Client: My target is an HMA domain-containing protein from Bacteroidota, possibly just one domain of it. What site are we discussing?

Consultant: A surface made of helices, strands and loops. Every structure and binding outcome here is computed rather than measured.

Client: The target sequence is: MKRLILIMLICITNLAFGQINNKKIETVKIQTSAICDMCEDLIVQQNLAFEKGVRYAEMDLKTGVLTVNYRKDKTSVSHLRSLISSLGYRADSVKADSLAYENLHFCCKKPFEDEK

My starting antibody Fv is: VH: QVQLQQSDAELVKPGASVKISCKASGYDFEDKDMHWVKQKPEQGLEWIGYIILWDGDTKYNEKFKGKATLTADKSSSTAYMQLNSLTSEDSAVYFCKMDILDYWGQGTTLTVSS VL: DIVMTQSQKFMSTSLGNRVSVTCKASQNVESFLAWFQQKPGQSPKTLIYSASSRLSGVPDRFTGSGSGTDFTLTINNVQSEDLAEYFCQQRQSDPYTFGGGTKLEIK

Structure prediction before any mutation:
């Protein structure tokens, strides 16, 4: 509260703040179309585990919700969603890449809303 | 294939310092945190802290502030943990581990003996 | 600090049986819970993360379940190579604390 008020009072330049390079860690939850262990393996163990700026990534296969802990100065939620889409999965409002989706294992192709 | 290779076992006297190394390969060193964990025989595991290998940012468990100092050398893809003012309570196996998927080093046994 | 409690320090079973290792958090950790296996003289090995996600290469007879504060690692059809100590760790908030461990003996 107090720090938010101070920041609002010093809104001359967004670059003035020293903490600055914003090495702060942030956590985001991304709704995906993932449904099985193979989906988790591809998204997390083969890709996000090695993605720049991603410190921690965990998928709840019951809901398809992916939780990503990441460095804001290295990557972004937008980039993470695009990566997931490029693997053939929906990521929030970003639709799955059609070609990548067609190449998924059949257990990963459950009927999902027409968002796919 | 992530690999974490730790330095050899150490036998040291009380009051000394030791520096344990952890050399990483098989991933982009710049992008990942290196965590350190302490295990005493027949005891649980304790999280010591992490270092971001690229820029040296650290976070410590309050219990280990002042005891442990985490550093890294990105040119050699090596993380380091220095333990200061050693006592017998510091005798343990120390592990480094990668943050995601928890790839672990083989452990470094530290024995503090008078 | 979030305290992780594994109430059973030792468990003994026979080949082919089902065993359940429990872990209780003092606070809600959502699904940010990992399970490790440590065989004598070896470093820990990750079995499960996110409460239920098996790491690649881990046999499907290991299953993790639970959320919030109560978590279970179930080992179906116990094999002789499952002789190990099993630890949980919460990853919700630092310090990322571990349970005290459960040693599984196989008779």
């Amino acid at each position: 509260m107090k720090r938010l008020i101070l920041i609002m009072l010093i809104c001359i330049t967004n670059l003035a703040f020293g903490q600055i390079n914003n090495k702060k860690i942030e956590t985001v939850k991304i709704q995906t179309s993932a449904i099985c262990d193979m989906c988790e393996d591809l998204i997390v163990q083969q890709n996000l585990a090695f993605e720049k700026g991603v410190r921690y990534a965990e998928m709840d296969l019951k809901t398809g919700v992916l939780t990503v802990n990441y460095r804001k100065d290295k990557t972004s939620v937008s980039h993470l969603r695009s990566l997931i889409s490029s693997l053939g999965y929906r990521a929030d409002s970003v639709k799955a890449d059609s070609l990548a989706y067609e190449n998924l294992h059949f257990c990963c192709k459950k009927p999902f809303e027409d968002e796919k | 294939q992530v690999q974490l290779q730790q330095s050899d076992a150490e036998l040291v006297k009380p009051g000394a310092s030791v520096k344990i190394s952890c050399k990483a390969s098989g991933y982009d060193f710049e992008d990942k945190d290196m965590h350190w964990v302490k295990q005493k025989p027949e005891q649980g595991l304790e999280w010591i802290g992490y270092i971001i290998l690229w820029d040296g940012d650290t976070k410590y468990n309050e219990k280990f502030k002042g005891k442990a100092t985490l550093t890294a050398d990105k040119s050699s893809s090596t993380a380091y943990m220095q333990l200061n003012s050693l006592t017998s309570e510091d005798s343990a196996v120390y592990f480094c581990k990668m943050d995601i998927l928890d790839y672990w080093g083989q452990g470094t046994t530290l024995t503090v003996s008078s | 600090d979030i305290v992780m409690t594994q109430s059973q320090k030792f468990m003994s079973t026979s080949l082919g049986n089902r065993v359940s290792v429990t872990c209780k958090a003092s606070q809600n950790v959502e699904s940010f819970l990992a399970w490790f296996q440590q065989k004598p003289g070896q470093s820990p090995k990750t079995l499960i993360y996110s409460a239920s996600s098996r790491l690649s290469g881990v046999p499907d007879r290991f299953t993790g379940s639970g959320s919030g504060t109560d978590f279970t690692l179930t080992i179906n059809n116990v094999q002789s190579e499952d002789l190990a100590e099993y630890f949980c760790q919460q990853r919700q908030s630092d310090p990322y604390t571990f349970g005290g461990g459960t040693k599984l003996e196989i008779k």

Consultant: I number each chain sequentially, without an antibody scheme. Residues marked heavy or light are the binder's; all others are the target's. The template is the best design so far, initially your Fv, which has no reliable pose.

Client: What is your verdict on heavy Lys32Leu: a help, a hindrance, or neither?

Consultant: A predicted hindrance, so the template stays. This removes a positive charge from CDR-H1, but neither version docks convincingly, so contacts cannot explain it.

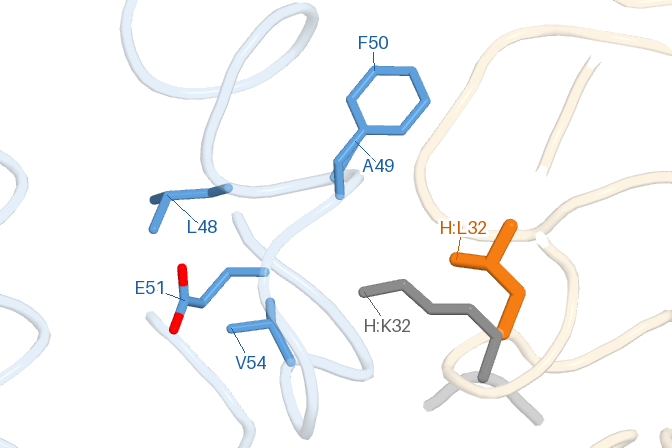
Heavy Lys32Leu near target Ala49, Phe50 and Val54, with the old side chain gray, the new one orange and target residues blue. The close-ups each come from a single predicted structure, whose polar contacts are dashed; the text counts only contacts that most of the models share.

Client: Is the light Arg54Asn design worse at binding than the template?

Consultant: Yes, it is predicted to be worse and is dropped. CDR-L2 loses a long, positive side chain, but the pose remains too uncertain to say why that matters.

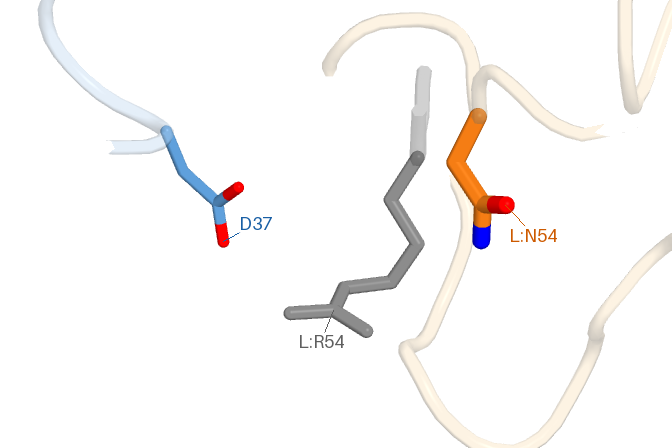
Light Arg54Asn with target Asp37.

Client: Frankly, are heavy Ile52Ser and light Leu55Ile bad news?

Consultant: No, the prediction is neutral, and neither is kept. These CDR-H2 and CDR-L2 edits leave the placement unresolved.

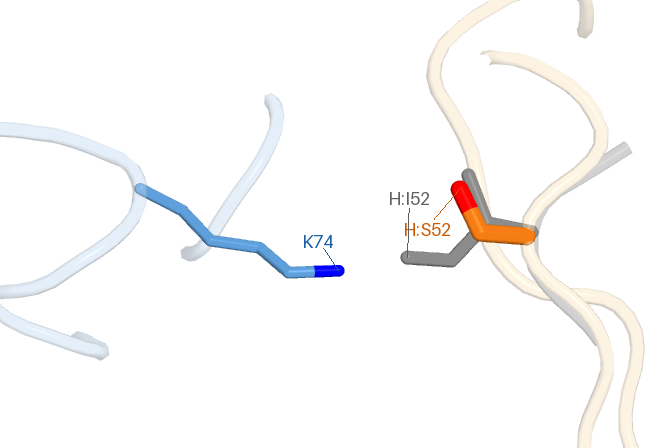
Heavy Ile52Ser with target Lys74, the old binder overlaid on the new pose.

Client: Does heavy Ile100His reduce binding?

Consultant: No, predicted binding increases, making this the template. A credible pose emerges, with the CDR-H3 histidine against target Tyr56 and Glu58, hydrogen-bonding to the latter. Its ring can both pack and form polar bonds, which probably suits this strand better than isoleucine.

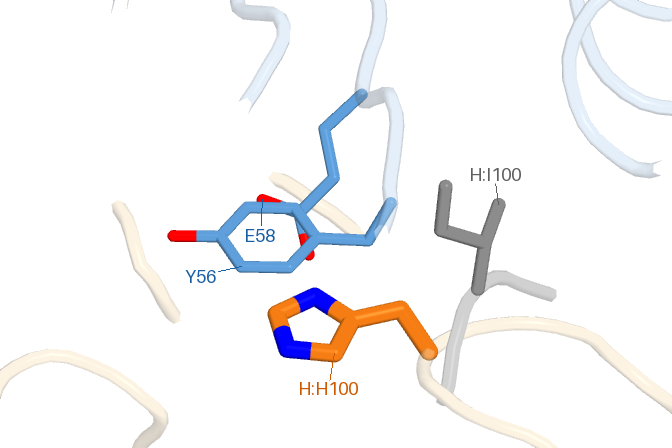
Heavy Ile100His with target Tyr56 and Glu58, the old binder overlaid on the new pose.

Client: How do you judge light Phe32Ser, Ser50Val and Leu55Ile together?

Consultant: A predicted help, and all three carry forward. In CDR-L2, light Val50 rests against target Glu58, where serine only grazed it and Met59. Light position 32, in CDR-L1, gives up a faint Glu58 contact, light position 55 loosens on Gln45, and heavy Asp31 leaves Lys74. Valine's packing may outweigh those losses, but no edit is isolated.

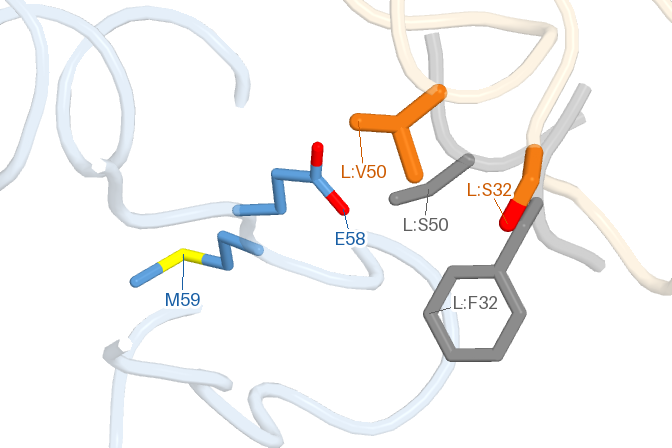
Light Ser50Val and Phe32Ser with target Glu58 and Met59.

Client: Is a design with heavy Trp54Phe and light Tyr96Phe worse?

Consultant: No, it is predicted to bind better and becomes the template. The smaller CDR-H2 ring keeps target Ile25 and Arg71 while trading Lys24 for Arg55. Light position 96, in CDR-L3, has no lasting contact either way, while light Ser56 gains Gln45. The ring may fit better, though the edits share the credit.

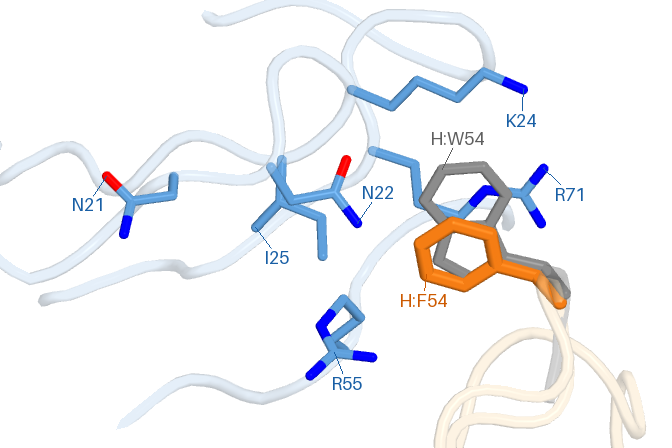
Heavy Trp54Phe with target Lys24, Ile25, Arg55 and Arg71.

Client: Is light Ser53Thr bad news?

Consultant: No, good news: modelled binding rises, and the edit stays. In CDR-L2, serine brushed target Met59, whereas threonine sits against Glu40. Its extra methyl may add a little packing, although light Ser56 loses Gln45.

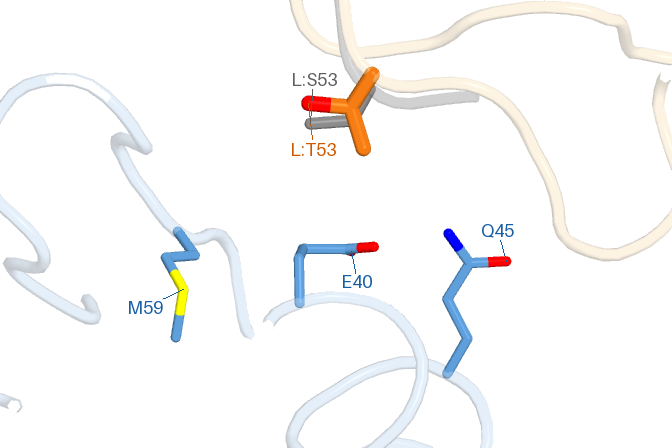
Light Ser53Thr with target Glu40, Gln45 and Met59.

Client: Do heavy Tyr50Leu and Asp99Asn, with light Glu30Gly and Arg91Gln, reduce binding?

Consultant: No, they increase it in the prediction, giving a new template. None of these positions had a stable contact before. Now heavy Leu50 in CDR-H2 meets target Ile20. Heavy Asn99 in CDR-H3 and light Gln91 in CDR-L3 both lie against Phe17, hydrogen-bonding to the backbones of Arg55 and Phe17 respectively. Light Gly30 stays out of contact.

Heavy His35 also gains Phe17, heavy Ile52 gains Ile20, and heavy Phe54 swaps Arg55 for Lys24. Shedding charges may let this hydrophobic target loop settle in, but the credit is collective.

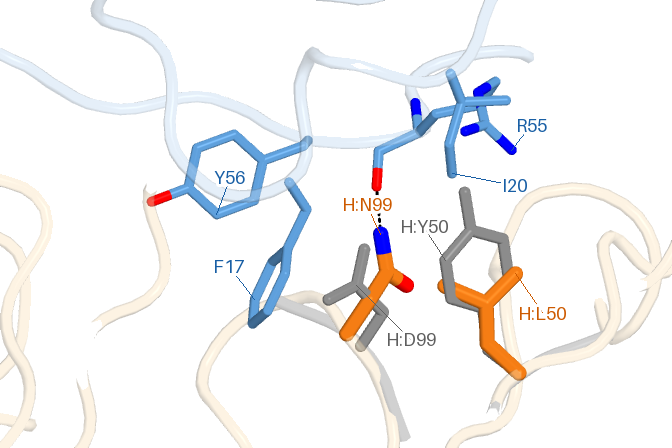
Heavy Asp99Asn and Tyr50Leu with target Phe17, Ile20 and Arg55, the old binder overlaid on the new pose.

Client: Does the reversal light Thr53Ser help or hinder?

Consultant: Neither, really, by prediction, so threonine stays. Serine only skims target Glu40 and Met59, and heavy Leu50 loses Ile20, but heavy Lys32, Met98 and Tyr103 gain Phe50. The methyl seems dispensable in this template.

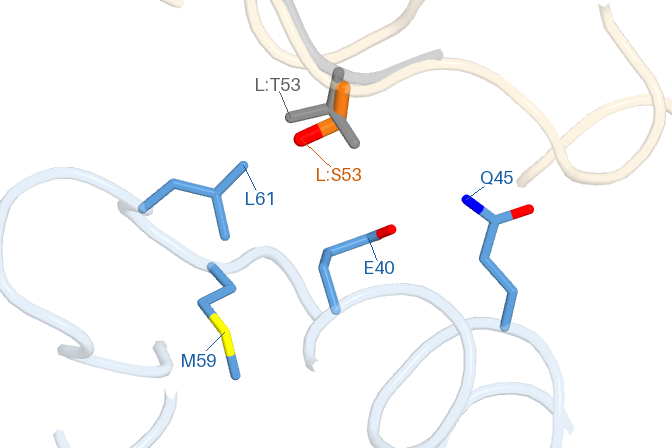
Light Thr53Ser with target Glu40 and Met59.

Client: Is the heavy His100Ser design worse?

Consultant: Yes, far worse in the prediction, and it is discarded. Histidine lies against target Ala49, Tyr56 and Ala57 and bonds to the Ala57 backbone; serine merely grazes Arg55 and Tyr56. Heavy Asn99 also loses Phe17, and light Ser32 loses Ala16, despite gains around Phe50. Serine is probably too small to fill this spot.

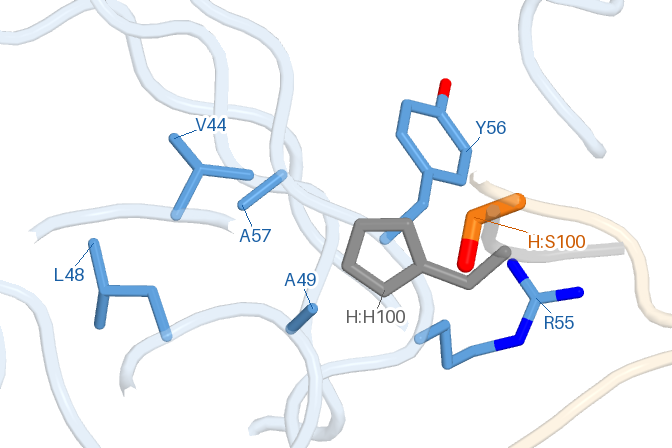
Heavy His100Ser with target Ala49, Arg55, Tyr56 and Ala57.

Client: Does heavy Tyr103Phe spell trouble?

Consultant: No, predicted binding is about the same, and the template stands. Without its hydroxyl, this CDR-H3 ring goes from brushing target Phe50 to resting on it, while heavy Leu50 loses Ile20. These may cancel.

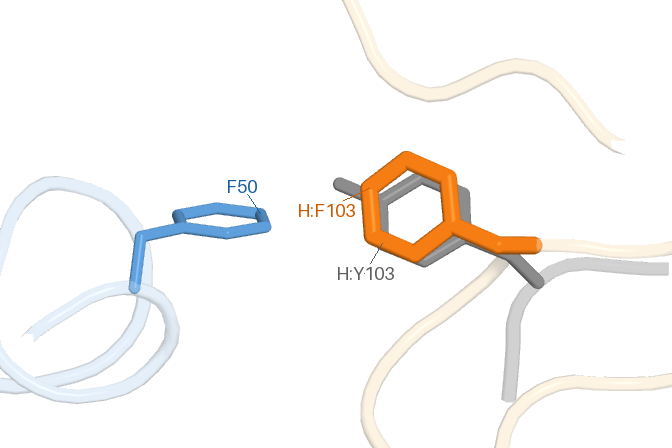
Heavy Tyr103Phe with target Phe50.

Client: Do heavy Asp33Asn, heavy Asn99Ile and light Ser93Lys reduce binding?

Consultant: Yes, predicted binding falls sharply, so none is kept. The pose becomes unreliable. Heavy Asp33 in CDR-H1 had a salt bridge to target Arg55, and heavy Asn99 bonded to that residue's backbone; the replacements lack the charge and the amide, respectively. Light Ser93 only brushed Gln19. Losing both holds on Arg55 is a plausible but unisolated cause.

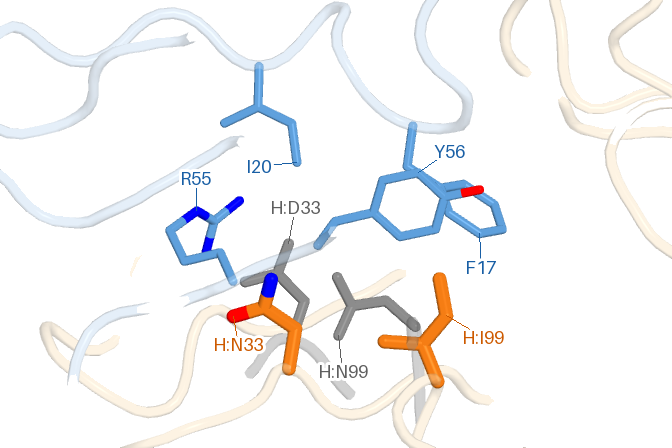
Heavy Asn99Ile and Asp33Asn with target Phe17 and Arg55, the variant overlaid on the earlier design's pose.

Client: What is your verdict on heavy Glu30Trp?

Consultant: A large predicted hindrance; glutamate stays. Its salt bridge from CDR-H1 to target Arg71 disappears, and tryptophan finds no lasting partner. The pose shifts: heavy Tyr27 bonds to the Phe50 backbone and light Tyr49 rests on Glu40 and Glu58, but heavy-chain contacts with Phe17 and Ile20 are lost. The charge pair probably helps position the binder.

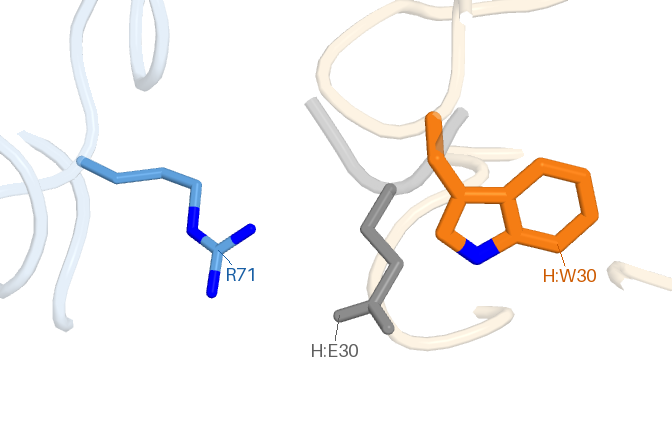
Heavy Glu30Trp with target Arg71.

Client: Is a design with light Val50Thr, Arg54Lys, Ile55Val and Gln92Glu worse?

Consultant: Yes, it is predicted to be worse and is set aside. Light positions 50 and 55 keep their contacts with target Glu58 and Gln45. Light Lys54 retains its backbone bond to Gln45 but lacks arginine's salt bridge to Asp37. Light Glu92 loses the bond to the Thr13 backbone, perhaps because glutamate cannot donate one. Heavy-chain contacts with Phe17 and Ile20 also go, and the blame cannot be divided.

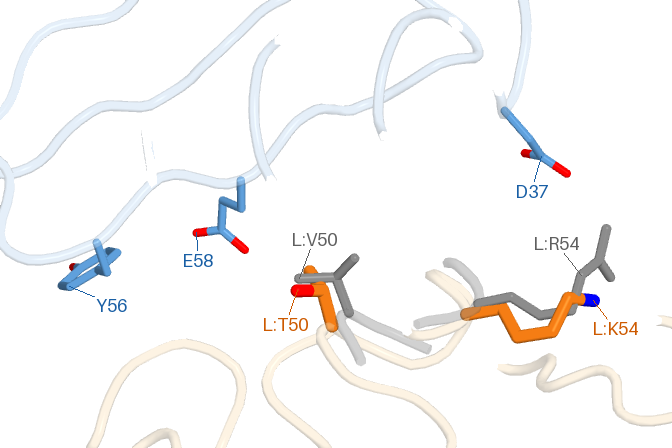
Light Arg54Lys and Val50Thr with target Asp37 and Glu58.

Client: Are heavy Lys59Leu and light Tyr49Lys bad news?

Consultant: Yes, modelled binding suffers badly, so the template holds. In CDR-H2, leucine hardly reaches target Ile20, which lysine lay against. Framework light position 49 exchanges a hydrogen bond to Glu40 for packing and a salt bridge with Glu58. Light Ser32 loses Ala16, while heavy Leu101 gains Phe50. Either edit could be responsible; a new salt bridge guarantees nothing.

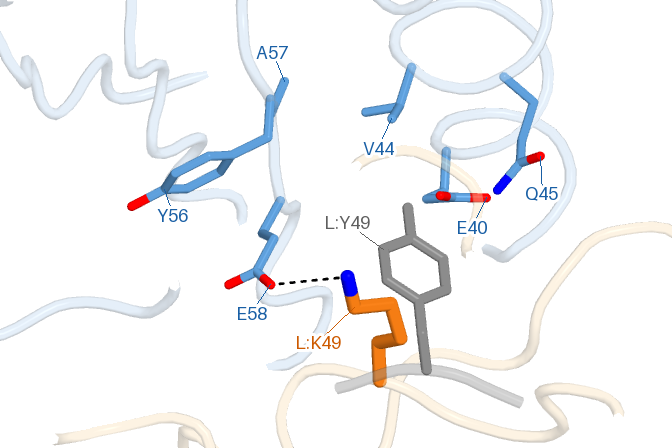
Light Tyr49Lys with target Glu40 and Glu58.

Client: Do heavy Glu30Trp and Asn99Trp together reduce binding?

Consultant: Yes, greatly, by prediction, and both are dropped. The Arg71 salt bridge goes again, and heavy Trp99 leans on target Tyr56, abandoning Phe17 and the Arg55 backbone. The pose shifts, losing contacts with Ile20 and Lys24. Heavy Glu30Trp alone already costs heavily, so the second edit's share is unclear.

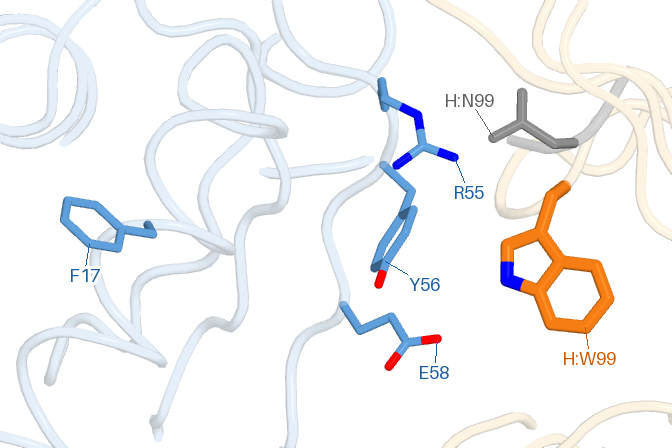
Heavy Asn99Trp with target Phe17, Arg55 and Tyr56.

Client: Which design is best overall?

Consultant: The template carrying heavy Tyr50Leu, Trp54Phe, Asp99Asn and Ile100His, plus light Glu30Gly, Phe32Ser, Ser50Val, Ser53Thr, Leu55Ile, Arg91Gln and Tyr96Phe. It is predicted to bind far better than the start, with a confidently modelled interface.

Its sequence is: VH: QVQLQQSDAELVKPGASVKISCKASGYDFEDKDMHWVKQKPEQGLEWIGLIILFDGDTKYNEKFKGKATLTADKSSSTAYMQLNSLTSEDSAVYFCKMNHLDYWGQGTTLTVSS VL: DIVMTQSQKFMSTSLGNRVSVTCKASQNVGSSLAWFQQKPGQSPKTLIYVASTRISGVPDRFTGSGSGTDFTLTINNVQSEDLAEYFCQQQQSDPFTFGGGTKLEIK

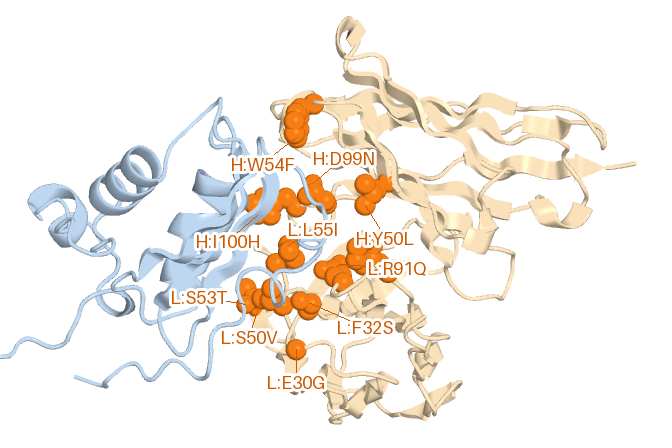
The final complex, target pale blue and binder pale orange, with side chains differing from the start as orange spheres.

Client: So what does this target want?

Consultant: The predictions most clearly favor histidine at heavy 100, against target Ala49, Tyr56 and Ala57, and glutamate at heavy 30, facing Arg71. With less direct evidence, they favor heavy Asp33 and Asn99 holding Arg55, and uncharged side chains around Phe17 and Ile20: heavy His35, Leu50 and Ile52, and light Gln91 and Phe96. Heavy Phe54 covers Ile25, while light Arg54, Tyr49 and Val50 meet the acidic Asp37, Glu40 and Glu58, respectively.

Light 53 tolerates serine or threonine, and heavy 103 tyrosine or phenylalanine. The predictions argue against shrinking heavy 100 to serine, trading established salt bridges and hydrogen bonds for hydrophobic bulk, or gaining contacts elsewhere at the expense of Phe17.